The target was the bacterial large ribosomal subunit protein uL24.

Target sequence: MKVKIRKGDRVIVISGKDKGKTGEVIRVIPEKGRVVVHGVNLRIKHQAQTQSRGRTIPAAKVEFEAPIHISNVMLVDPKDGKGTRVRIQRKDGKVIRISARTGTPIDK

Starting minibinder sequence: DVEETLQKRRFLEAFEGESRAEREAFLAELLSGEERREYVAEGIDEAEIYEMLGESLMFTLRVALAQ

Folding the sequences together gives this model.
Amino acid sequence: MKVKIRKGDRVIVISGKDKGKTGEVIRVIPEKGRVVVHGVNLRIKHQAQTQSRGRTIPAAKVEFEAPIHISNVMLVDPKDGKGTRVRIQRKDGKVIRISARTGTPIDK
Amino acid sequence: DVEETLQKRRFLEAFEGESRAEREAFLAELLSGEERREYVAEGIDEAEIYEMLGESLMFTLRVALAQ
Repeated sequence: MKVKIRKGDRVIVISGKDKGKTGEVIRVIPEKGRVVVHGVNLRIKHQAQTQSRGRTIPAAKVEFEAPIHISNVMLVDPKDGKGTRVRIQRKDGKVIRISARTGTPIDK
Repeated sequence: DVEETLQKRRFLEAFEGESRAEREAFLAELLSGEERREYVAEGIDEAEIYEMLGESLMFTLRVALAQ
């Protein structure tokens, strides 16, 4: 894919255990082609109350997303909510990503 | 669940009040040695592991609490 996925993009998972889920990109790890997507590849930890440097950190059930390979996601077309490839359009000196399927701008 | 929501809020407030070093120490305890080794083997350095986990954790907590 010539178009990079960016933090804040909405993506859909196209393969693996989370196939079909959509979510916002929280972080991109470009060196390994991985992304962290909200609601995708969740890890659940039950953190007990602990002491750290004289402070008490409260007990909690915590969830966080582990990274997935970028090849497992596609950008979401904002018009129909489906995965799409993108085309690049230059408009008023700006580079705009456009859904190849519907022609809808992905960038606002 | 009201009790779970309160626990998440108190955790987020405590976590956001920590220095970077204290956050990293906490995240190091949360992450198993096997998980850490897996990330390192994939080329994600240790500082990036903690930044990634912290962003993921805070984002997910904020979304849950906004509901």

All structures and binding outcomes described here were predicted by computation, and none was measured.

## Design 1: T60Y

Following T60Y, in the binder's fourth helix, the complex showed impaired predicted binding. Thr60 had hydrogen-bonded to target His38 and Glu65 and rested against Glu63. The tyrosine variant could not be placed reliably, so its contacts were unknown, but a large ring may not have fitted where the small threonine did. The starting sequence remained the best design so far.

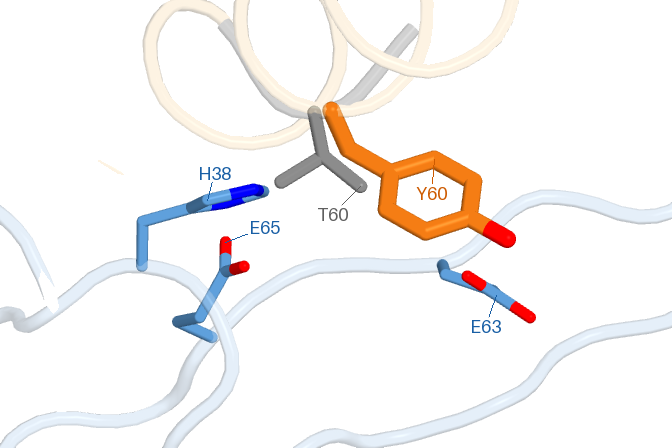
T60Y laid onto the earlier design's pose, with the old side chain in gray, the new one in orange and target His38, Glu63 and Glu65 in blue. Each close-up shows one of several predicted models, with close polar atoms joined by dashes; only those that persist from model to model count as bonds in the text.

## Design 2: E35L+Y39F

Predicted affinity after E35L+Y39F, both in the third helix, was reduced. Binder Glu35 had formed salt bridges with target Arg43 and Lys45, while Tyr39 had leaned on target Pro67. The variant's position on the target was uncertain. Leucine cannot pair with positive charges, which offered a likely explanation, although the loss of the tyrosine hydroxyl could also have mattered. Neither swap was kept.

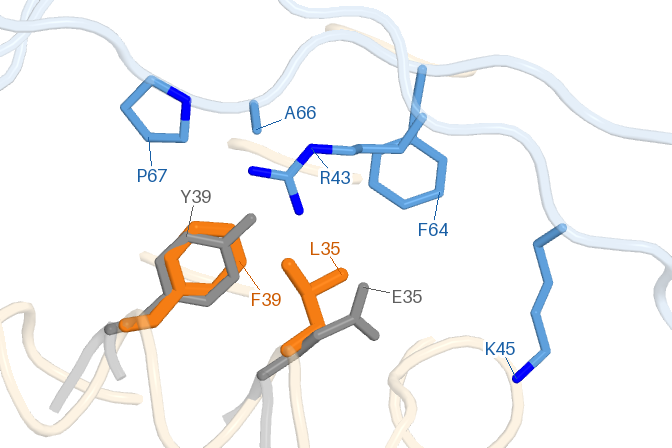
E35L+Y39F with target Arg43, Lys45, Phe64, Ala66 and Pro67.

## Design 3: I44F

According to the prediction, I44F, in the loop before the fourth helix, bound better than the best design so far. Ile44 had touched target Ile29, and phenylalanine kept that contact while also reaching Lys32. The broader ring probably covered more nonpolar surface, including the hydrocarbon stem of the lysine. Binder Glu48 moved its salt bridge from target Arg27 to Lys32, binder Glu51 settled against Arg27, and binder Phe26 lost touch with target Ile57. The swap was carried forward.

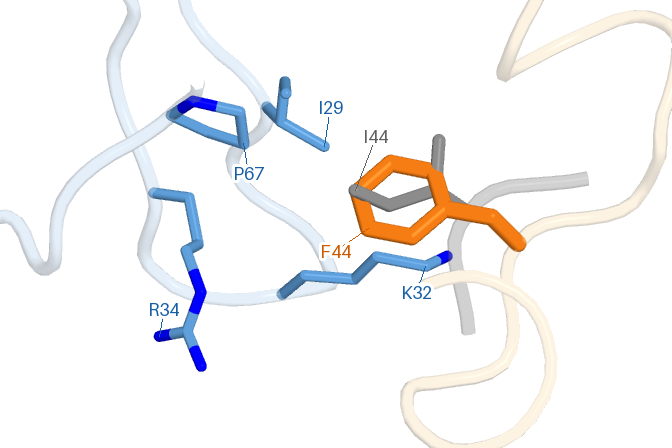
I44F with target Ile29, Lys32, Arg34 and Pro67.

## Design 4: L30M

Modelled binding after L30M, in the second helix, was on par with that of the best design so far. Leu30 had lain against target Lys45 and Val62. Methionine kept Lys45 and exchanged Val62 for Gln47 and Phe64, while binder Glu22 lost its salt bridge to target Arg53. The more flexible chain seemed to trade one set of contacts for a comparable one, and Leu30 stayed.

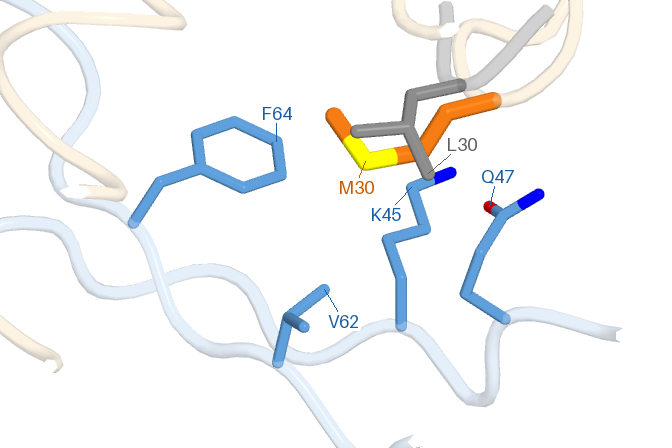
L30M with target Lys45, Gln47, Val62 and Phe64.

## Design 5: E4L+T60H

There was reason to expect that E4L+T60H, in the first and fourth helices, made binding weaker. Binder Glu4 had formed a salt bridge with target Lys61, whereas leucine found no lasting partner. His60 lay against target His38, Glu63 and Glu65, keeping threonine's hydrogen bond to Glu65 but not the one to His38. Binder Phe11 also came away from target Ile57, Ala60 and Val62. Either swap could have been responsible, and both were dropped.

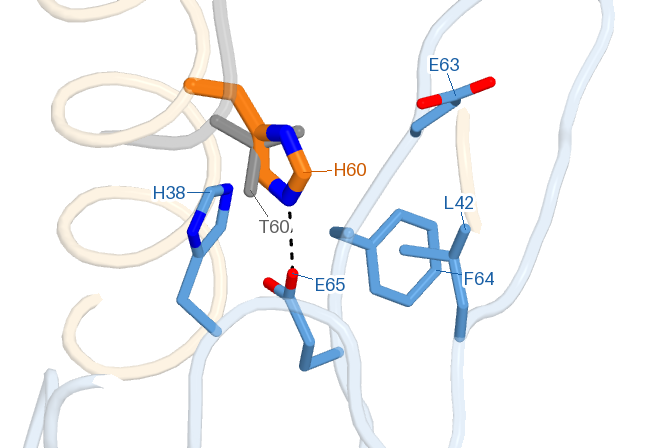
T60H with target His38, Leu42, Glu63, Phe64 and Glu65.

## Design 6: T60D

Following T60D, the modelled complex showed impaired binding. Aspartate preserved the hydrogen bond to target His38, but it put a negative charge beside target Glu65, which had been a hydrogen-bond partner of threonine. Repulsion between the acids was a plausible cause, and binder Leu30 also lost contact with target Val62. Thr60 was retained.

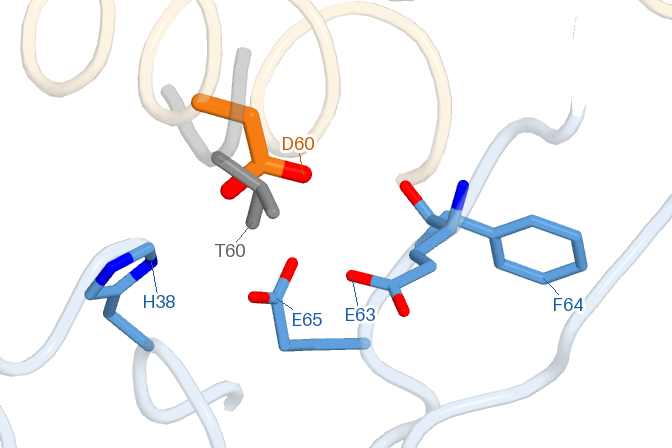
T60D with target His38, Glu63, Phe64 and Glu65.

## Design 7: E42L+L57V

Computed affinity after E42L+L57V, in the third and fourth helices, was improved. At binder position 42, a salt bridge with target Arg34 gave way to leucine lying against the same arginine. Val57 touched target Val62, as Leu57 had. Farther off, target Ile57 regained binder Phe26 and lost binder Ala14. An arginine can offer a packing surface as well as a charge, and the smaller valine may have fitted more easily, but neither swap was tested alone. Both were carried forward.

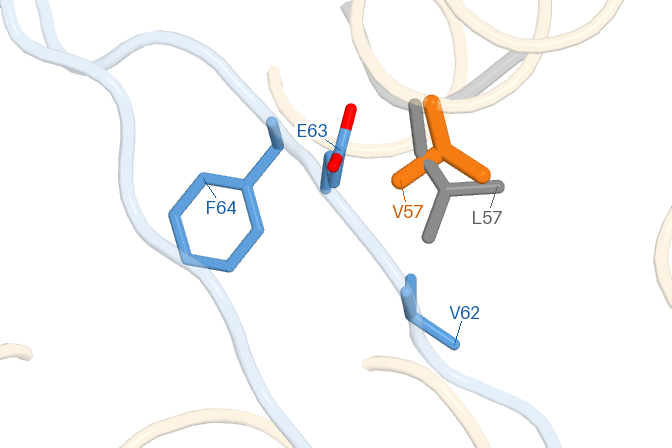
L57V with target Val62, Glu63 and Phe64.

## Design 8: F44Y

The F44Y loop variant was predicted to bind worse than the best design so far. Tyrosine still met target Ile29 but lost phenylalanine's contact with Lys32, and a hydrogen bond between binder Glu22 and target Ser52 disappeared. The added hydroxyl gained no hydrogen bond to the target, suggesting that this patch suited a wholly nonpolar ring. Phe44 stayed.

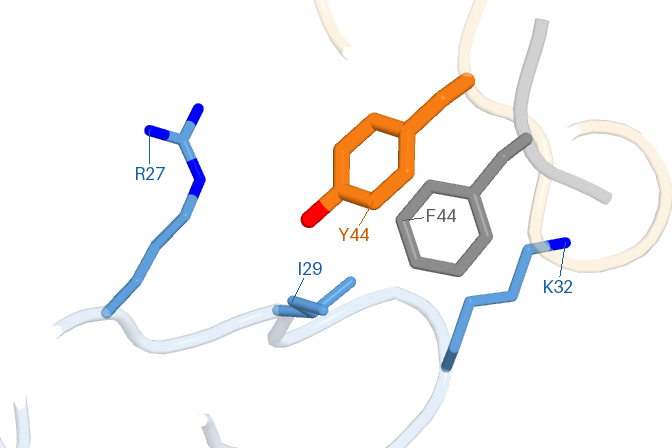
F44Y with target Arg27, Ile29 and Lys32.

## Design 9: E18M

Predicted binding after E18M, in the loop following the first helix, was better than that of the best design so far. Both side chains touched target Ile57, but uncharged methionine was probably the better neighbor for a hydrophobic residue. Binder Glu22 also switched its salt bridge from target Arg53 to Arg55, and binder Leu30 lost contact with target Gln47. Met18 was carried forward.

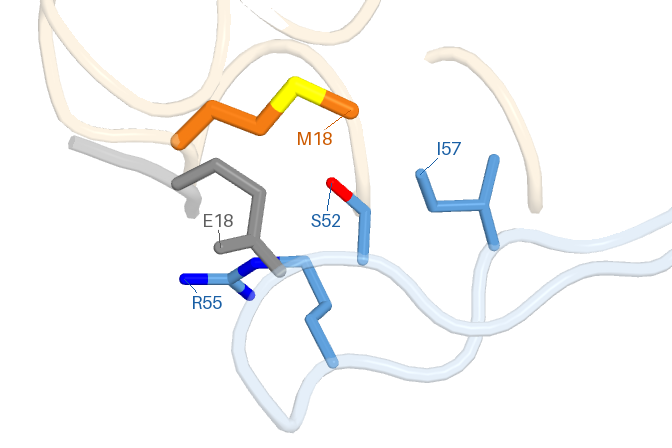
E18M with target Ser52, Arg55 and Ile57.

## Design 10: S56R

S56R, in the fourth helix, was expected to make binding much weaker. Ser56 had sat against target Phe64. Arginine kept that contact, reached target Ile26 and formed a salt bridge with Glu65. However, binder Glu4 and Glu48 lost their respective bridges to target Lys61 and Lys32, and binder Phe44 lost contact with target Pro67. The long side chain may have shifted the whole binder, costing more than it gained locally. Ser56 was retained.

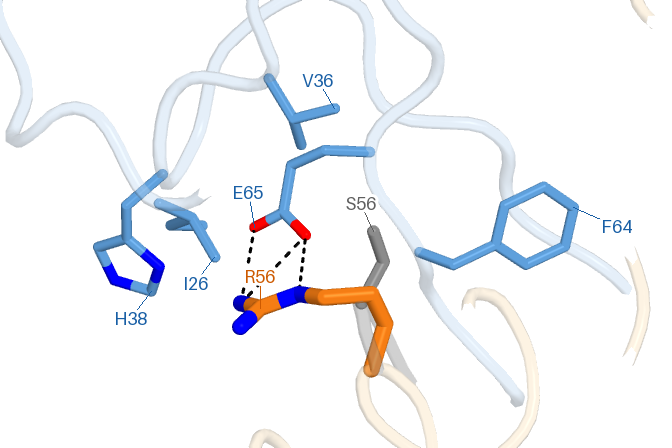
S56R with target Ile26, Val36, His38, Phe64 and Glu65.

## Design 11: F11Y

Following F11Y, in the first helix, the complex showed poorer computed binding. Tyrosine kept phenylalanine's contacts with target Ile57, Ala60 and Val62, and it also touched and hydrogen-bonded to Gln47. These local contacts did not explain the decline, although the salt bridge from binder Glu4 to target Lys61 was lost. The swap was dropped.

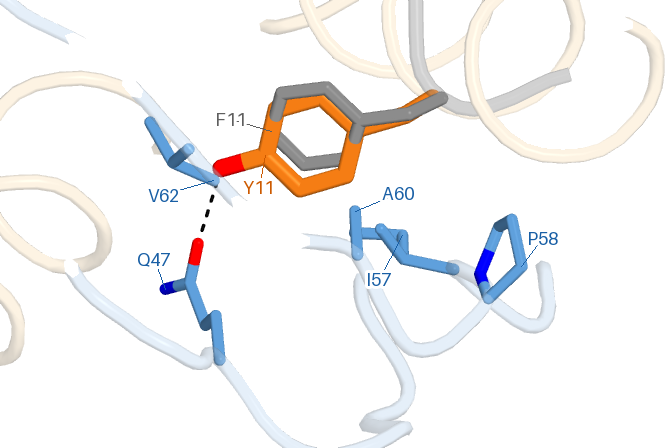
F11Y with target Gln47, Ile57, Pro58, Ala60 and Val62.

## Design 12: F26V

Predicted affinity improved after F26V, in the second helix. Phe26 had rested on target Gln47 and Ile57, which valine only grazed. In exchange, binder Phe11 and Leu30 gained contact with Gln47 and binder Met18 with target Arg55, though binder Leu31 left target Phe64. Removing the bulky ring may have let its neighbors settle closer to the target. Val26 joined the best design so far.

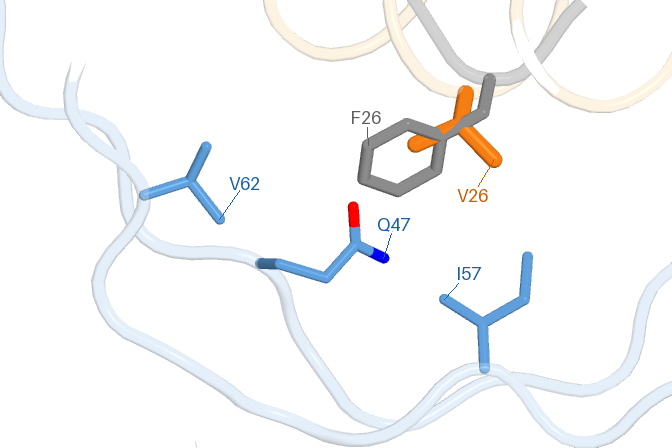
F26V with target Gln47, Ile57 and Val62.

## Design 13: Q7E

According to the prediction, Q7E, in the first helix, bound about as well as the best design so far. Gln7 had touched target Ala60, whereas glutamate only brushed Ala59, Ala60 and Lys61. The new charge formed no salt bridge with that lysine, which may be why it brought no benefit. Gln7 stayed.

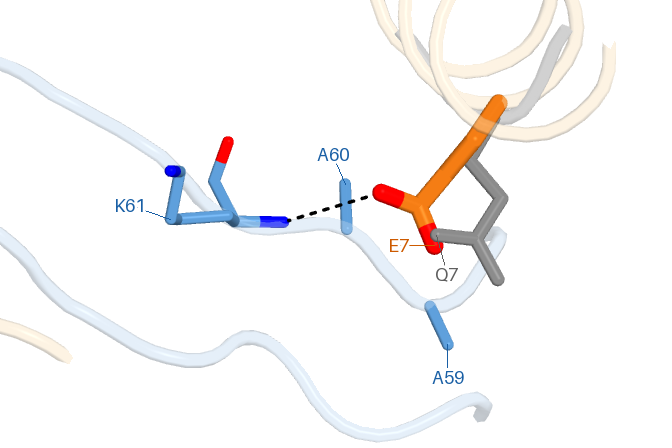
Q7E with target Ala59, Ala60 and Lys61.

## Design 14: E22K

Modelled binding after E22K, in the second helix, was far worse than that of the best design so far. Glu22 had formed a salt bridge with target Arg55, while lysine made no persistent contact. Arg55 also lost its contact with binder Met18 and its hydrogen bond to the backbone of binder Gly17, and binder Phe11 left target Ile57. Reversing the charge probably loosened this whole positively charged stretch of the target from the binder. Glu22 was retained.

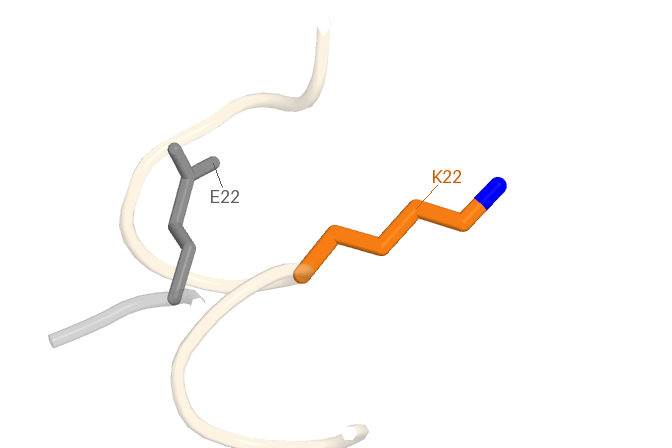
E22K, with the old binder laid onto the new pose and no target residue near enough to draw.

## Design 15: F59Y

There was reason to expect that F59Y, in the fourth helix, made binding neither stronger nor weaker. Phe59 had lain across target Glu24, Ile26 and His38. Tyrosine stayed against Ile26 and His38 and hydrogen-bonded to Glu24. That bond may only have repaid the cost of taking the polar groups out of water. Phe59 stayed.

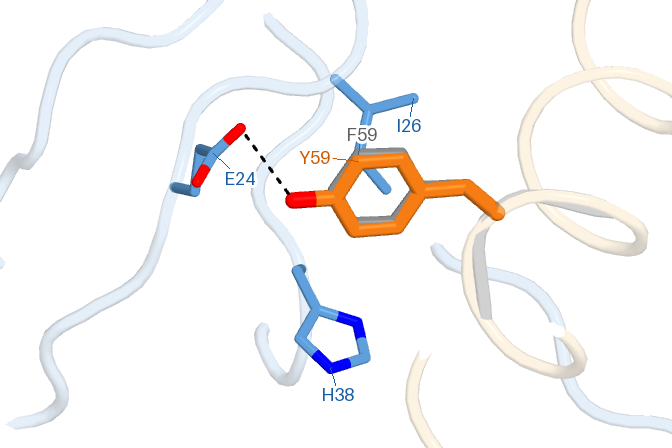
F59Y with target Glu24, Ile26 and His38.

## Design 16: F11W

Following F11W, the complex showed essentially unchanged predicted binding. Like phenylalanine, tryptophan touched target Gln47, Ala60 and Val62, but it exchanged Ile57 for Pro58 and added a hydrogen bond to Gln47. Binder Ser56 gained hydrogen bonds to target Glu65, while binder Leu30 lost target Val62. The site appeared to accept a larger ring without rewarding it, and Phe11 was kept.

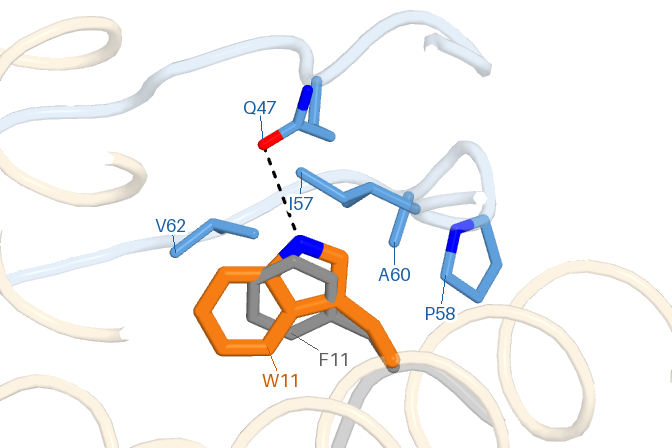
F11W with target Gln47, Ile57, Pro58, Ala60 and Val62.

## Design 17: F11L

Computed affinity after F11L was reduced. Phenylalanine had spanned target Gln47, Ile57, Ala60 and Val62, but leucine touched only Pro58. Binder Arg10 and Ala14 lost their own contacts with that proline, and binder Glu4 lost its bridge to target Lys61. Leucine, though hydrophobic, apparently lacked the breadth to cover this patch, and it was dropped.

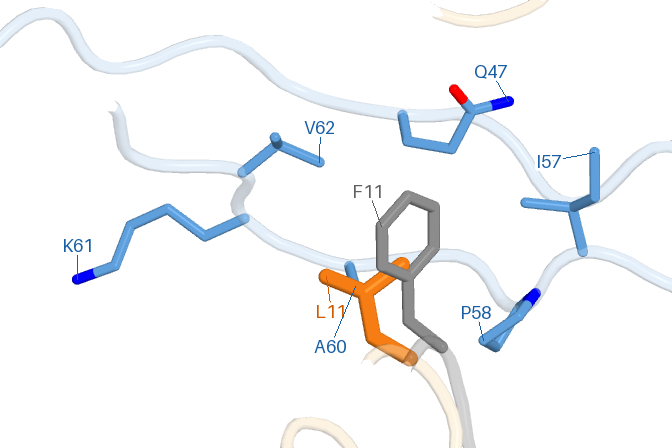
F11L with target Gln47, Ile57, Pro58, Ala60, Lys61 and Val62.

## Design 18: M18E

The M18E variant, which restored the original loop residue, was predicted to bind worse than the best design so far. Met18 had lain against target Arg55 and Ile57. Glutamate still touched Ile57, hydrogen-bonded to target Ser52 and formed a salt bridge with Arg55. Among several shifts elsewhere, however, binder Glu22 lost its own bridge to Arg55. The acids may have competed for that arginine, whereas methionine complemented Glu22. Met18 stayed.

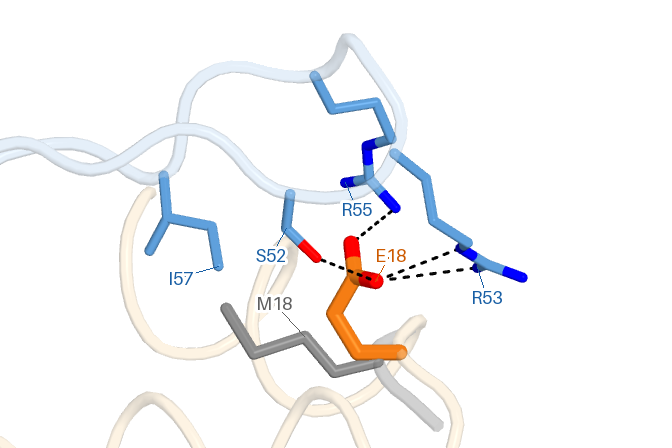
M18E with target Ser52, Arg53, Arg55 and Ile57.

## Design 19: E35P+E51A

Predicted binding after E35P+E51A, in the third and fourth helices, was far worse than that of the best design so far. Pro35 touched target Phe64 but gave up the salt bridges to Arg43 and Lys45. Ala51 scarcely reached target Arg27, with which Glu51 had paired. New contacts from binder Tyr39, Ser56 and Thr60 did not compensate. The lost charge pairs and proline's tendency to disturb helices were plausible causes, but the effects of the swaps could not be separated. Neither was kept.

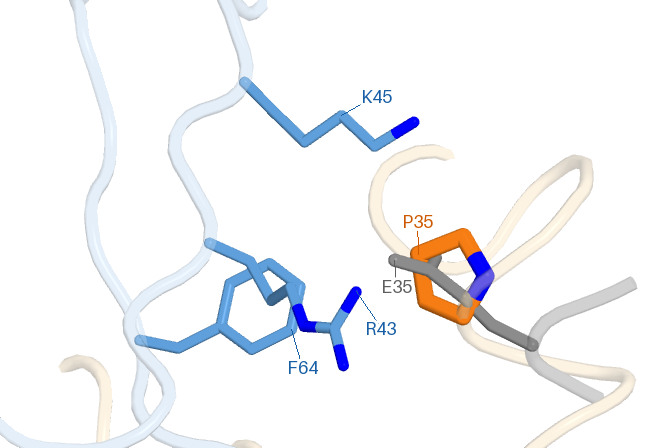
E35P with target Arg43, Lys45 and Phe64.

## The final design

The best design overall was design 12, which carried E18M+F26V+E42L+I44F+L57V. It was predicted to bind far better than the starting sequence, and its interface was modelled with confidence.

Final sequence: DVEETLQKRRFLEAFEGMSRAEREAVLAELLSGEERREYVALGFDEAEIYEMLGESVMFTLRVALAQ

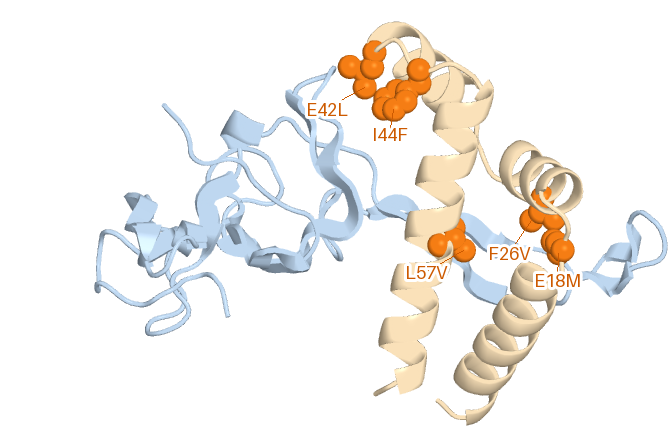
The whole final complex, with the target in pale blue, the binder in pale orange and the side chains that differ from the start as orange spheres.

## What the target wanted from a binder

The predictions favored hydrophobic side chains sized to their sites. Binder position 11 did best with phenylalanine or tryptophan over target Gln47, Ala60 and Val62, position 18 with methionine beside target Arg55 and Ile57, and position 44 with phenylalanine on target Ile29 and Lys32. The smaller valine was preferred to phenylalanine at binder position 26, and Leu42 and Val57 were favored as a pair. Binder Leu30, Tyr39, Met52, Leu53, Phe59 and Val63 supplied further packing, with methionine tolerated at 30 and tyrosine at 59.

The favored design also met the target's positive charges with acids. Binder Glu22 paired with target Arg55, Glu4 with Lys61, Glu35 with Arg43 and Lys45, Glu38 with Arg43, Glu48 with Lys32, Glu51 with Arg27, and Glu55 with Lys7 and Arg27. Near target His38, Phe64 and Glu65, the small, neutral hydroxyl side chains of binder Ser56 and Thr60 outperformed the alternatives tried.

The predictions argued most strongly against lysine at binder position 22, arginine at 56 and the combination E35P+E51A. They also disfavored tyrosine or aspartate at 60, tyrosine or leucine at 11, tyrosine at 44 and glutamate at 18. A new hydrogen bond or salt bridge was not enough to improve predicted binding, particularly when established contacts were lost elsewhere.